# Nanobody designs against the antigenic cell wall galactomannoprotein of Conoideocrella luteorostrata

Target sequence: MLVKSVLGAAVFAATALADLTSVNNALIKINKDIGSLNTTINGWDGQLFSAIPILAQSWGLEGTIKSGTKTADSSGPLNFDETLVIADSTADVAISAHSILANMVATKPKFDKIIVGTPFALGILKNLRNETAALATSIISKVPAELQPIAKELVGGIDADFAAAVKTYGG

Starting nanobody (the binder), numbered sequentially along the chain: QVQLVESGGGLVQAEGSLRLSCLVSGDISIVLFMGWYRQAPGKQREFVARISALGRTKYADSVRGRFTISKDNSKKTLYLQMGSLQPEDTAVYYCRLLSDGSYWGQGTQVTVSS

Backbone model:
Amino acid sequence: MLVKSVLGAAVFAATALADLTSVNNALIKINKDIGSLNTTINGWDGQLFSAIPILAQSWGLEGTIKSGTKTADSSGPLNFDETLVIADSTADVAISAHSILANMVATKPKFDKIIVGTPFALGILKNLRNETAALATSIISKVPAELQPIAKELVGGIDADFAAAVKTYGG
Amino acid sequence: QVQLVESGGGLVQAEGSLRLSCLVSGDISIVLFMGWYRQAPGKQREFVARISALGRTKYADSVRGRFTISKDNSKKTLYLQMGSLQPEDTAVYYCRLLSDGSYWGQGTQVTVSS
């Protein structure tokens, strides 16, 4: 009797902590991957073979976002205090996303000089936009209803930055 | 209705200091974070500093070490202490509140002369 009660309580508490920690860590990892990719783009000399790290890190970022969506889908509802932690990490992602998408827009002339560079970059941008939207939908579904409108507004800024970059690349 | 009113802007010499204030009025049930943004002529509005409901602060790299964000919940006031000001800091500074919506102030001009 007592052992079953203790085990049940421990499993329930561990699940709640894993939900917040897992979602927050996914956002932190996404933010770190964005920063790394942005540094790689800043250092790129515009030549074809030196673009390989940009491509590889873009695919890695897409995978990291997809993994974050699976993590968020698996999470239970977040309470208000847990949502404050997630909001802080989401704001960090929004700042980093703005920076890299502005940098992608500024870097378009270098992609234009590579055979199929611009269409390829456009495809990457569209894929990242779609995966980001999927992650956002999953996270928003886990926050308290009264906070969902402001969460949608914060995410909408990220999508607007994607839209501007996609438009610049011909989308 | 929520209103944000900035004050404390003005003209200052390079290496000088200013303290911006943002008074929040109206019914606010939820606060996620408050922050400062700035917009120089011909540029996009950019992030300057943020403080969360939990007290965590974040700063743009360009202002880290020179600017300090703080809040006084009892006075419903957000502050930005700006030190070591440079001409590049010249901008209209906006207060932002993220709560049950995103609210912005009308802005206060900061001009740093060389």
């Amino acid at each position: 009797m007592l052992v079953k009660s203790v085990l049940g309580a421990a499993v329930f508490a561990a699940t709640a902590l894993a939900d917040l920690t897992s979602v927050n860590n996914a956002l932190i990892k996404i933010n770190k991957d964005i920063g790394s990719l942005n540094t790689t783009i800043n250092g790129w000399d515009g030549q074809l073979f030196s673009a390989i790290p940009i491509l590889a890190q873009s695919w890695g970022l897409e995978g990291t976002i997809k993994s974050g969506t699976k993590t968020a889908d698996s999470s239970g509802p977040l309470n208000f205090d847990e949502t404050l932690v997630i909001a802080d990490s989401t704001a960090d992602v929004a700042i980093s996303a703005h920076s890299i998408l502005a940098n992608m827009v500024a870097t378009k002339p270098k992609f234009d000089k590579i055979i199929v560079g611009t269409p390829f970059a456009l495809g990457i941008l569209k894929n990242l936009r779609n995966e980001t939207a999927a992650l956002a939908t999953s996270i928003i579904s886990k926050v308290p209803a009264e906070l969902q409108p402001i969460a949608k507004e914060l995410v909408g800024g990220i999508d607007a930055d994607f839209a501007a970059a996609v438009k610049t690349y011909g989308g | 209705q929520v209103q944000l009113v900035e004050s404390g802007g003005g003209l200052v010499q390079a290496e000088g200091s200013l303290r911006l204030s943002c008074l929040v009025s109206g019914d606010i049930s939820i606060v996620l974070f408050m922050g400062w943004y700035r917009q120089a002529p011909g540029k996009q509005r950019e992030f300057v500093a943020r403080i969360s409901a939990l007290g965590r602060t974040k700063y743009a790299d360009s202002v880290r070490g020179r600017f300090t964000i703080s809040k006084d919940n009892s006075k419903k006031t957000l502050y930005l202490q700006m030190g070591s000001l440079q001409p590049e800091d010249t901008a209209v500074y906006y207060c932002r509140l993220l709560s049950d919506g995103s609210y912005w102030g009308q802005g206060t001009q900061v001009t740093v002369s060389s």

All structures and effects on binding described here are computed estimates, and none has been measured.

## 1. Design with A53->F + D100->E + G101->R

The affinity of the A53->F + D100->E + G101->R variant is estimated to be far higher than that of the starting design. In the binder's CDR2, A53 lies against target L84, and the larger F53 also reaches target F80, plausibly burying more hydrophobic surface. In CDR3, E100 only grazes target P149, I150 and E153, and R101 only grazes E153, much like the residues they replace.

Elsewhere, binder I30 gains target I150, and binder L32 and F33 gain target A87. Binder L32 loses target L84, and binder L98 loses target I150. No single replacement can be credited from this comparison. All three are carried forward as the working design.

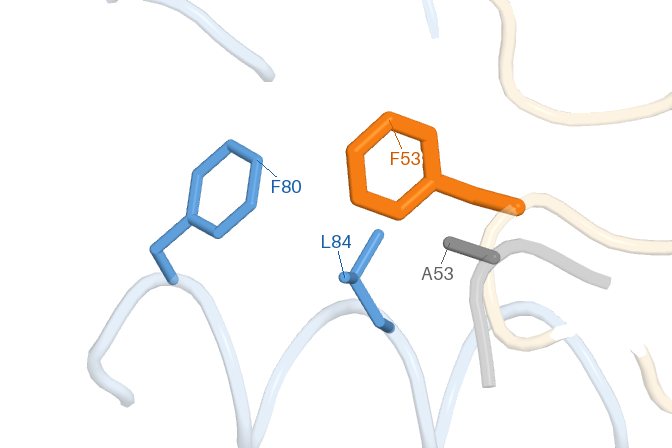
A53->F beside target F80 and L84, with the old side chain in gray, the new one in orange and target residues in blue. Each close-up shows one of several predicted models, with close polar atoms joined by dashes; the description keeps to bonds found in a majority of the models.

## 2. Design with I30->G + L54->E + K58->R

The binder with I30->G + L54->E + K58->R is predicted to underperform the working design by a wide margin. It adopts a different pose. In CDR1, I30 rests against target L147 and I150, whereas G30 merely brushes I150. In CDR2, L54's contact with target L84 and K58's marginal one with target D92 give way to no stable contact from E54 or R58. Deleting one hydrophobic side chain and replacing another with a charged one could each be costly, but the effects are not separable here. None is retained.

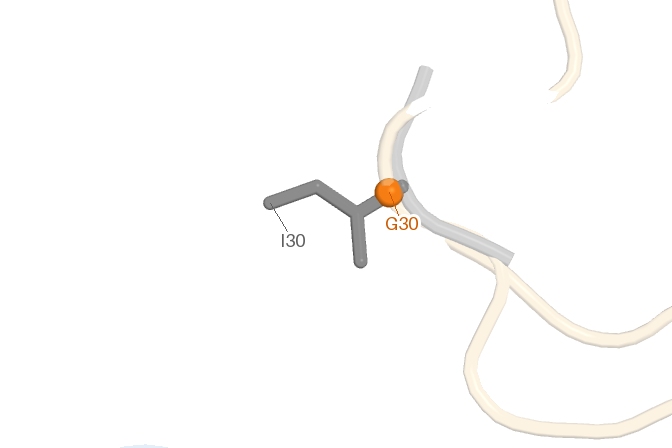
I30->G, with the old binder laid onto the new pose and no target residue close enough to be drawn.

## 3. Design with R56->K

With R56->K on the binder, predicted affinity increases relative to the working design. This CDR2 position forms a salt bridge with target D88 as either residue, and K56 additionally packs against D88. Lysine may fit more closely beside the carboxylate while preserving the complementary charge. K56 joins the working design.

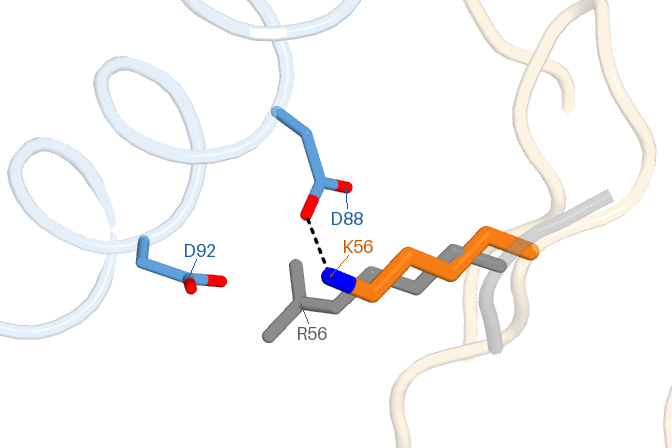
R56->K with target D88 and D92.

## 4. Design with F53->S

The F53->S variant's affinity is estimated to be far lower than that of the working design. Binder F53 covers target F80 and L84, but S53 makes only glancing contact with L84. Binder F33 also loses target A87, while binder L98 regains target I150. A small, polar side chain probably leaves the hydrophobic patch poorly covered, so F53 stays.

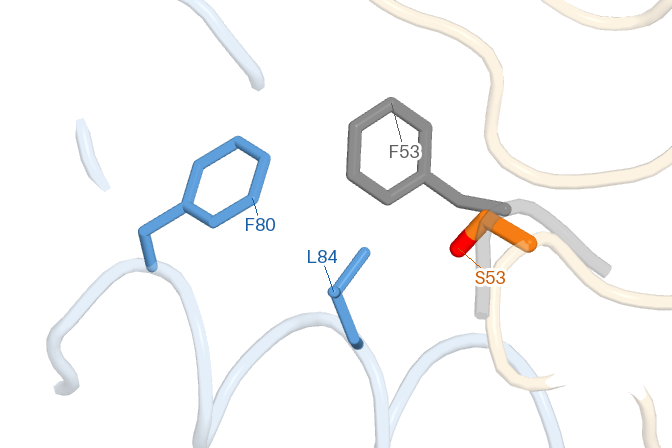
F53->S with target F80 and L84.

## 5. Design with E100->D

The binder with E100->D is predicted to fall far short of the working design. This replacement restores the starting CDR3 residue, keeping the charge but shortening the side chain by a methylene group. E100 skims target P149, I150 and E153, and D100 skims only I150 and E153. Such light contacts do not explain so large a difference, although the result isolates a preference for glutamate over aspartate. E100 is kept.

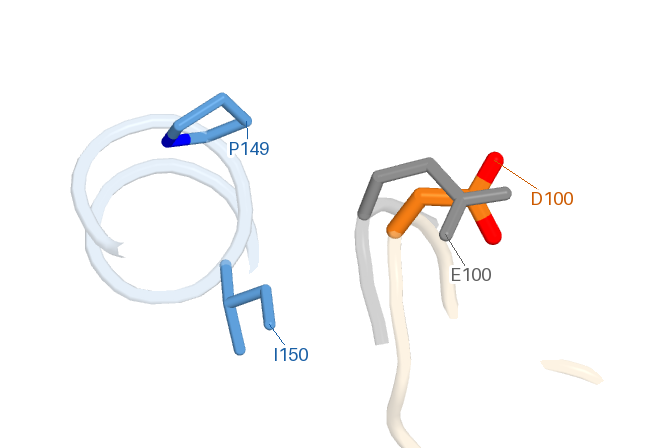
E100->D with target P149 and I150.

## 6. Design with F33->K + K56->N + S102->Y

With F33->K + K56->N + S102->Y on the binder, predicted affinity drops sharply relative to the working design. The variant cannot be placed reliably on the target, so only the former contacts can be read. Binder F33, in CDR1, lies across target A87, D88 and A91. Binder K56 pairs with target D88, and binder S102, in CDR3, hydrogen-bonds to target E153, partly through the backbone.

The replacements put a charge on a largely nonpolar contact, remove the charge from a salt bridge and add bulk at a hydrogen-bonding site. Any of these could contribute, and all are discarded.

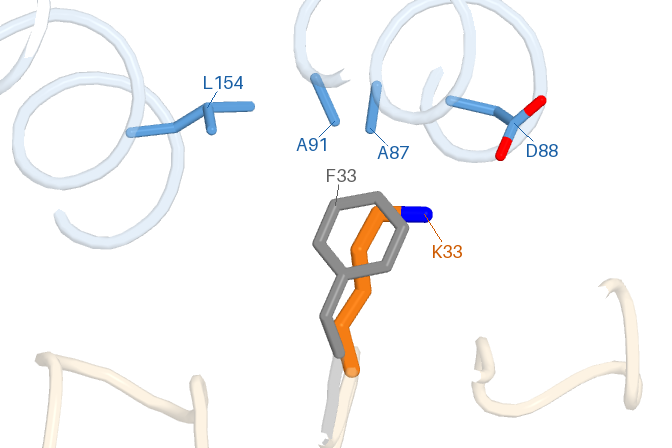
F33->K, with the variant laid onto the earlier design's pose, beside target A87, D88, A91 and L154.

## 7. Design with L54->I + E100->D + R101->G

The affinity of the L54->I + E100->D + R101->G variant is estimated to be far below that of the working design. No dependable pose emerges. In the working design, binder L54 contacts target L84, while binder E100 and R101 sit loosely near target E153. Because E100->D is strongly unfavorable alone, it may account for the decline, leaving the effects of I54 and G101 unresolved. The working design is unchanged.

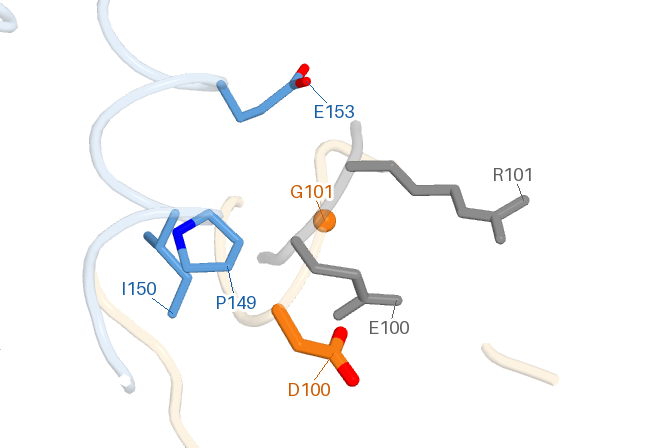
E100->D + R101->G with target P149, I150 and E153.

## 8. Design with I30->L

The binder with I30->L is predicted to roughly match the working design. Binder I30 contacts target L147 and I150, and L30 keeps I150 while exchanging L147 for target F80. Binder F53 meanwhile loses target L84. This hydrophobic surface appears to accept either isomer, with the contacts redistributed for no clear gain. I30 is retained.

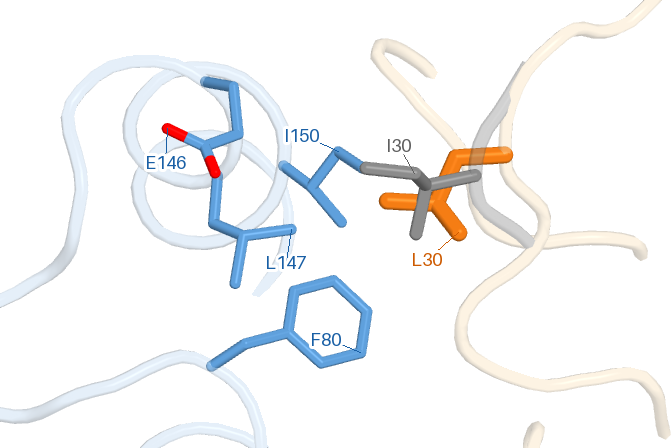
I30->L with target F80, E146, L147 and I150.

## 9. Design with F33->K + L54->F + S102->T

With F33->K + L54->F + S102->T on the binder, predicted affinity decreases greatly relative to the working design. The binding mode is too uncertain to assign new contacts. The replacements affect the binder's nonpolar contacts with target A87 and A91 (F33) and L84 (L54), and its hydrogen bonding to target E153 (S102). F33->K also occurs in design 6, which makes the lost aromatic ring a plausible cause. However, both designs alter binder position 102 as well, so the attribution remains open. Nothing is carried forward.

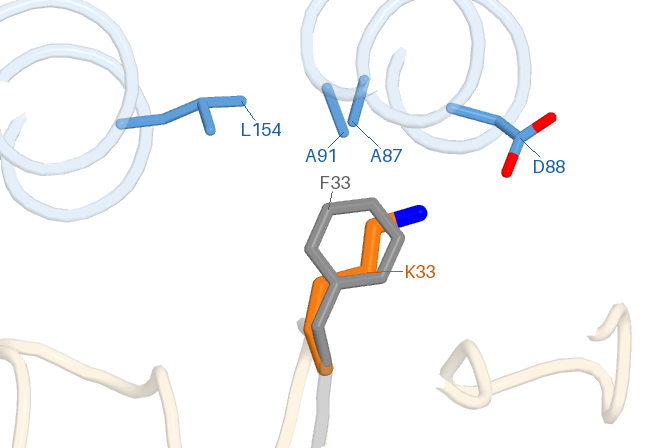
F33->K in the variant laid onto the earlier design's pose, with target A87, D88, A91 and L154.

## 10. Design with R50->K

The R50->K variant's affinity is estimated to be much lower than that of the working design. In CDR2, R50 forms salt bridges with target D88 and D92, hydrogen-bonds to the D88 backbone and lies against target A91. K50 keeps the salt bridges but lacks the backbone hydrogen bond, and contacts target I95 instead of A91. Binder I30, F33 and F53 also lose target L147, A87 and F80, respectively.

Positive charge alone therefore seems insufficient. Arginine's flat guanidinium group can donate hydrogen bonds in several directions and may help seat the whole interface. R50 stays.

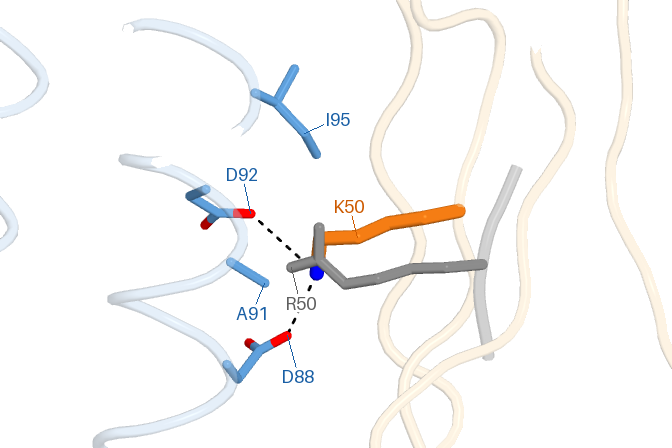
R50->K with target D88, A91, D92 and I95.

## 11. Design with I30->G

The binder with I30->G is predicted to perform far worse than the working design. Glycine has no side chain to take over I30's packing against target L147 and I150, and the variant has no well-defined pose. This replacement alone could thus explain the decline in design 2. Together with the tolerance of leucine, it suggests that binder position 30 needs hydrophobic bulk. I30 is kept.

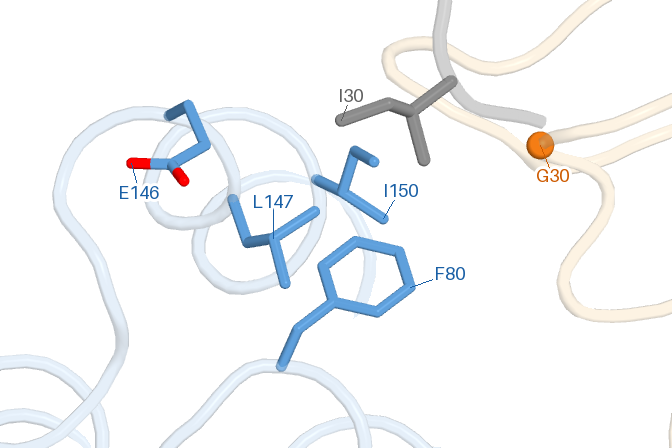
I30->G with target F80, E146, L147 and I150.

## 12. Design with F33->Y + F53->Y + K58->Q

With F33->Y + F53->Y + K58->Q on the binder, predicted affinity falls steeply relative to the working design. No trustworthy placement on the target is obtained. The tyrosines add hydroxyl groups to rings that previously met target A87, D88 and A91 (binder F33) and target F80 and L84 (binder F53). Glutamine cannot keep the salt bridge that binder K58 now makes with target D92. Buried hydroxyls, the lost charge or both may be responsible, and none of the replacements is adopted.

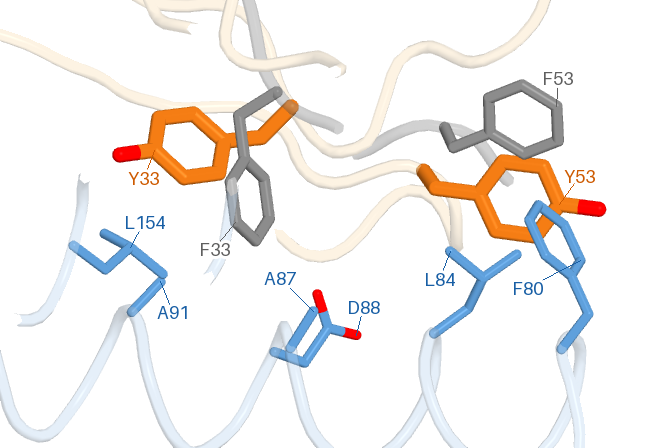
F33->Y + F53->Y with target F80, L84, A87, D88, A91 and L154.

## 13. Design with R50->H

The R50->H variant's affinity is estimated to be lower than that of the working design. Histidine is shorter and usually uncharged, and H50 contacts target I95 in place of R50's network with target D88, A91 and D92. Binder K56 also loses its salt bridge to D88. In return, binder S52 hydrogen-bonds to D88 and binder K58 meets I95. These new contacts may explain why the decline is smaller than with lysine. R50 is again retained.

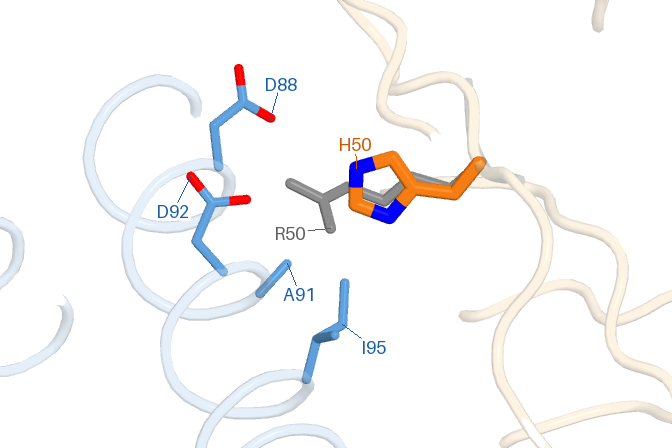
R50->H with target D88, A91, D92 and I95.

## 14. Design with L32->F

The binder with L32->F is predicted to trail the working design by a large margin. In CDR1, L32 sits against target A87 and I150. F32 keeps these and adds target L84, while binder L98 gains target I150. The contacts do not account for the result, though the rigid ring may be too bulky for this site. L32 stays.

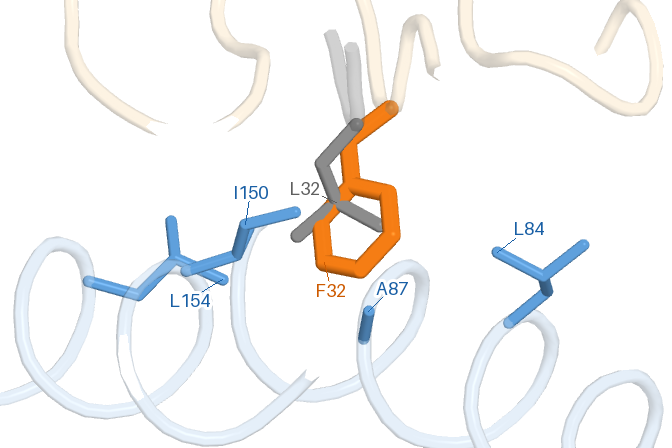
L32->F with target L84, A87, I150 and L154.

## 15. Design with F53->L

With F53->L on the binder, predicted affinity rises relative to the working design. L53 contacts target F80 and L84 just as F53 does, so aromaticity appears unnecessary. The more flexible leucine may fit the patch better while supplying the hydrophobic bulk that serine lacks, although the contacts themselves do not distinguish it from phenylalanine. L53 enters the working design.

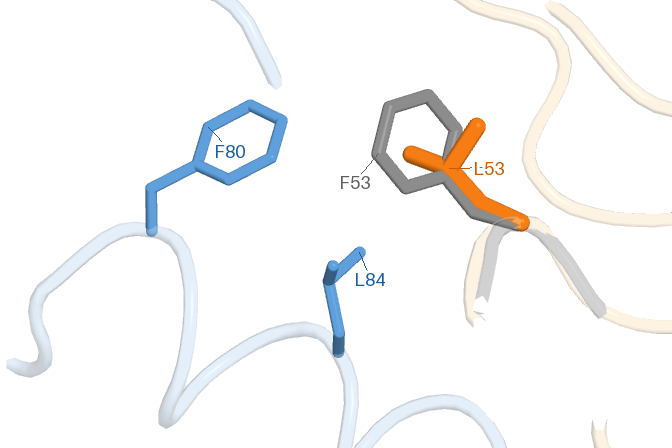
F53->L with target F80 and L84.

## 16. Design with R50->T

The R50->T variant's affinity is estimated to be far lower than that of the working design. Threonine is short and neutral, so it cannot reproduce R50's salt bridges to target D88 and D92, and the pose becomes uncertain. Together with the lysine and histidine variants, this suggests that the site depends on both arginine's charge and its geometry. The replacement is not kept.

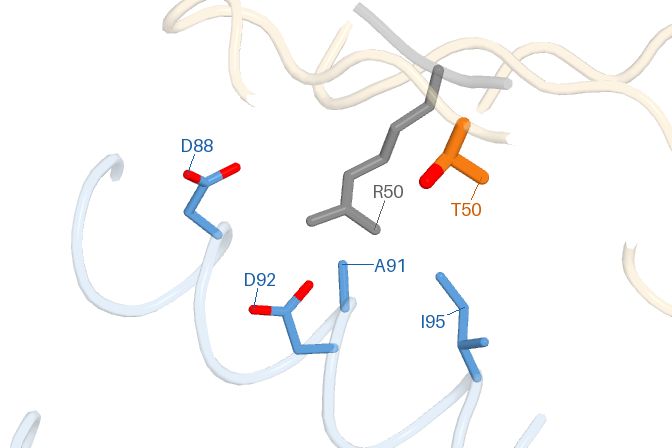
R50->T with target D88, A91, D92 and I95.

## 17. Design with L54->P

The binder with L54->P is predicted to outbind the working design. Binder P54 preserves L54's nonpolar contact with target L84. Proline restricts the backbone and may hold CDR2 in a suitable conformation, but the unchanged contact does not establish a cause. P54 is carried forward.

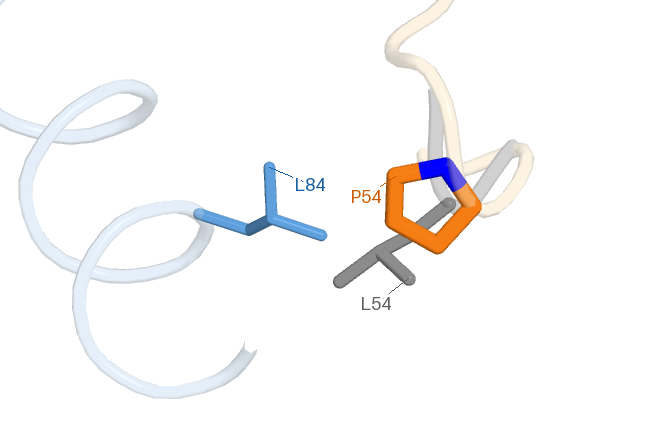
L54->P with target L84.

## Final design and target preferences

The best design overall carries A53->L + L54->P + R56->K + D100->E + G101->R. It is predicted to bind far better than the starting design, and its interface is modelled with confidence.

Final sequence: QVQLVESGGGLVQAEGSLRLSCLVSGDISIVLFMGWYRQAPGKQREFVARISLPGKTKYADSVRGRFTISKDNSKKTLYLQMGSLQPEDTAVYYCRLLSERSYWGQGTQVTVSS

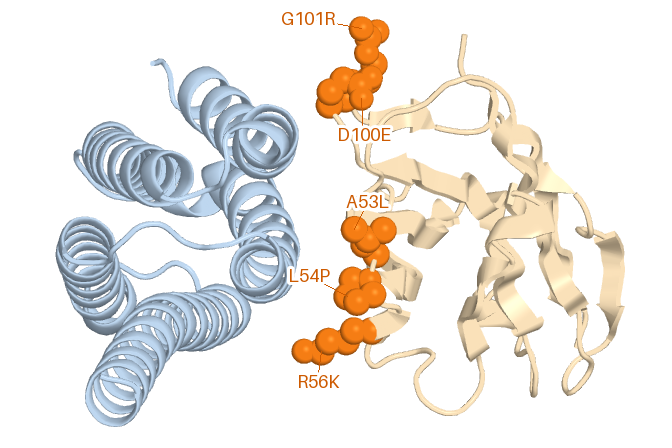
The whole final complex, with the target in pale blue, the binder in pale orange and the side chains that differ from the start as orange spheres.

The predictions favor medium-sized aliphatic side chains over the hydrophobic face of the target's helices. Isoleucine or leucine suits binder position 30 near target I150, and leucine suits position 32 against target A87 and I150. Leucine is also preferred at binder position 53 against target F80 and L84, with proline beside it at 54.

At the target's acidic pair, D88 and D92, the predictions favor arginine at binder position 50 and lysine at 56. They also prefer glutamate to aspartate at binder position 100, despite its light contacts. Other binder contacts in the final design are not tested individually: F33 with target A87, D88 and A91, framework F47 with target I95, K58 with target D92, L98 with target E153 and L154, and S102 with target E153.

The predictions disfavor glycine at binder position 30, phenylalanine at 32, serine at 53, aspartate at 100, and lysine, histidine or threonine at 50. They favor close fit over added bulk, and treat each basic position separately, since lysine improves on arginine at 56 but is a poor substitute for it at 50.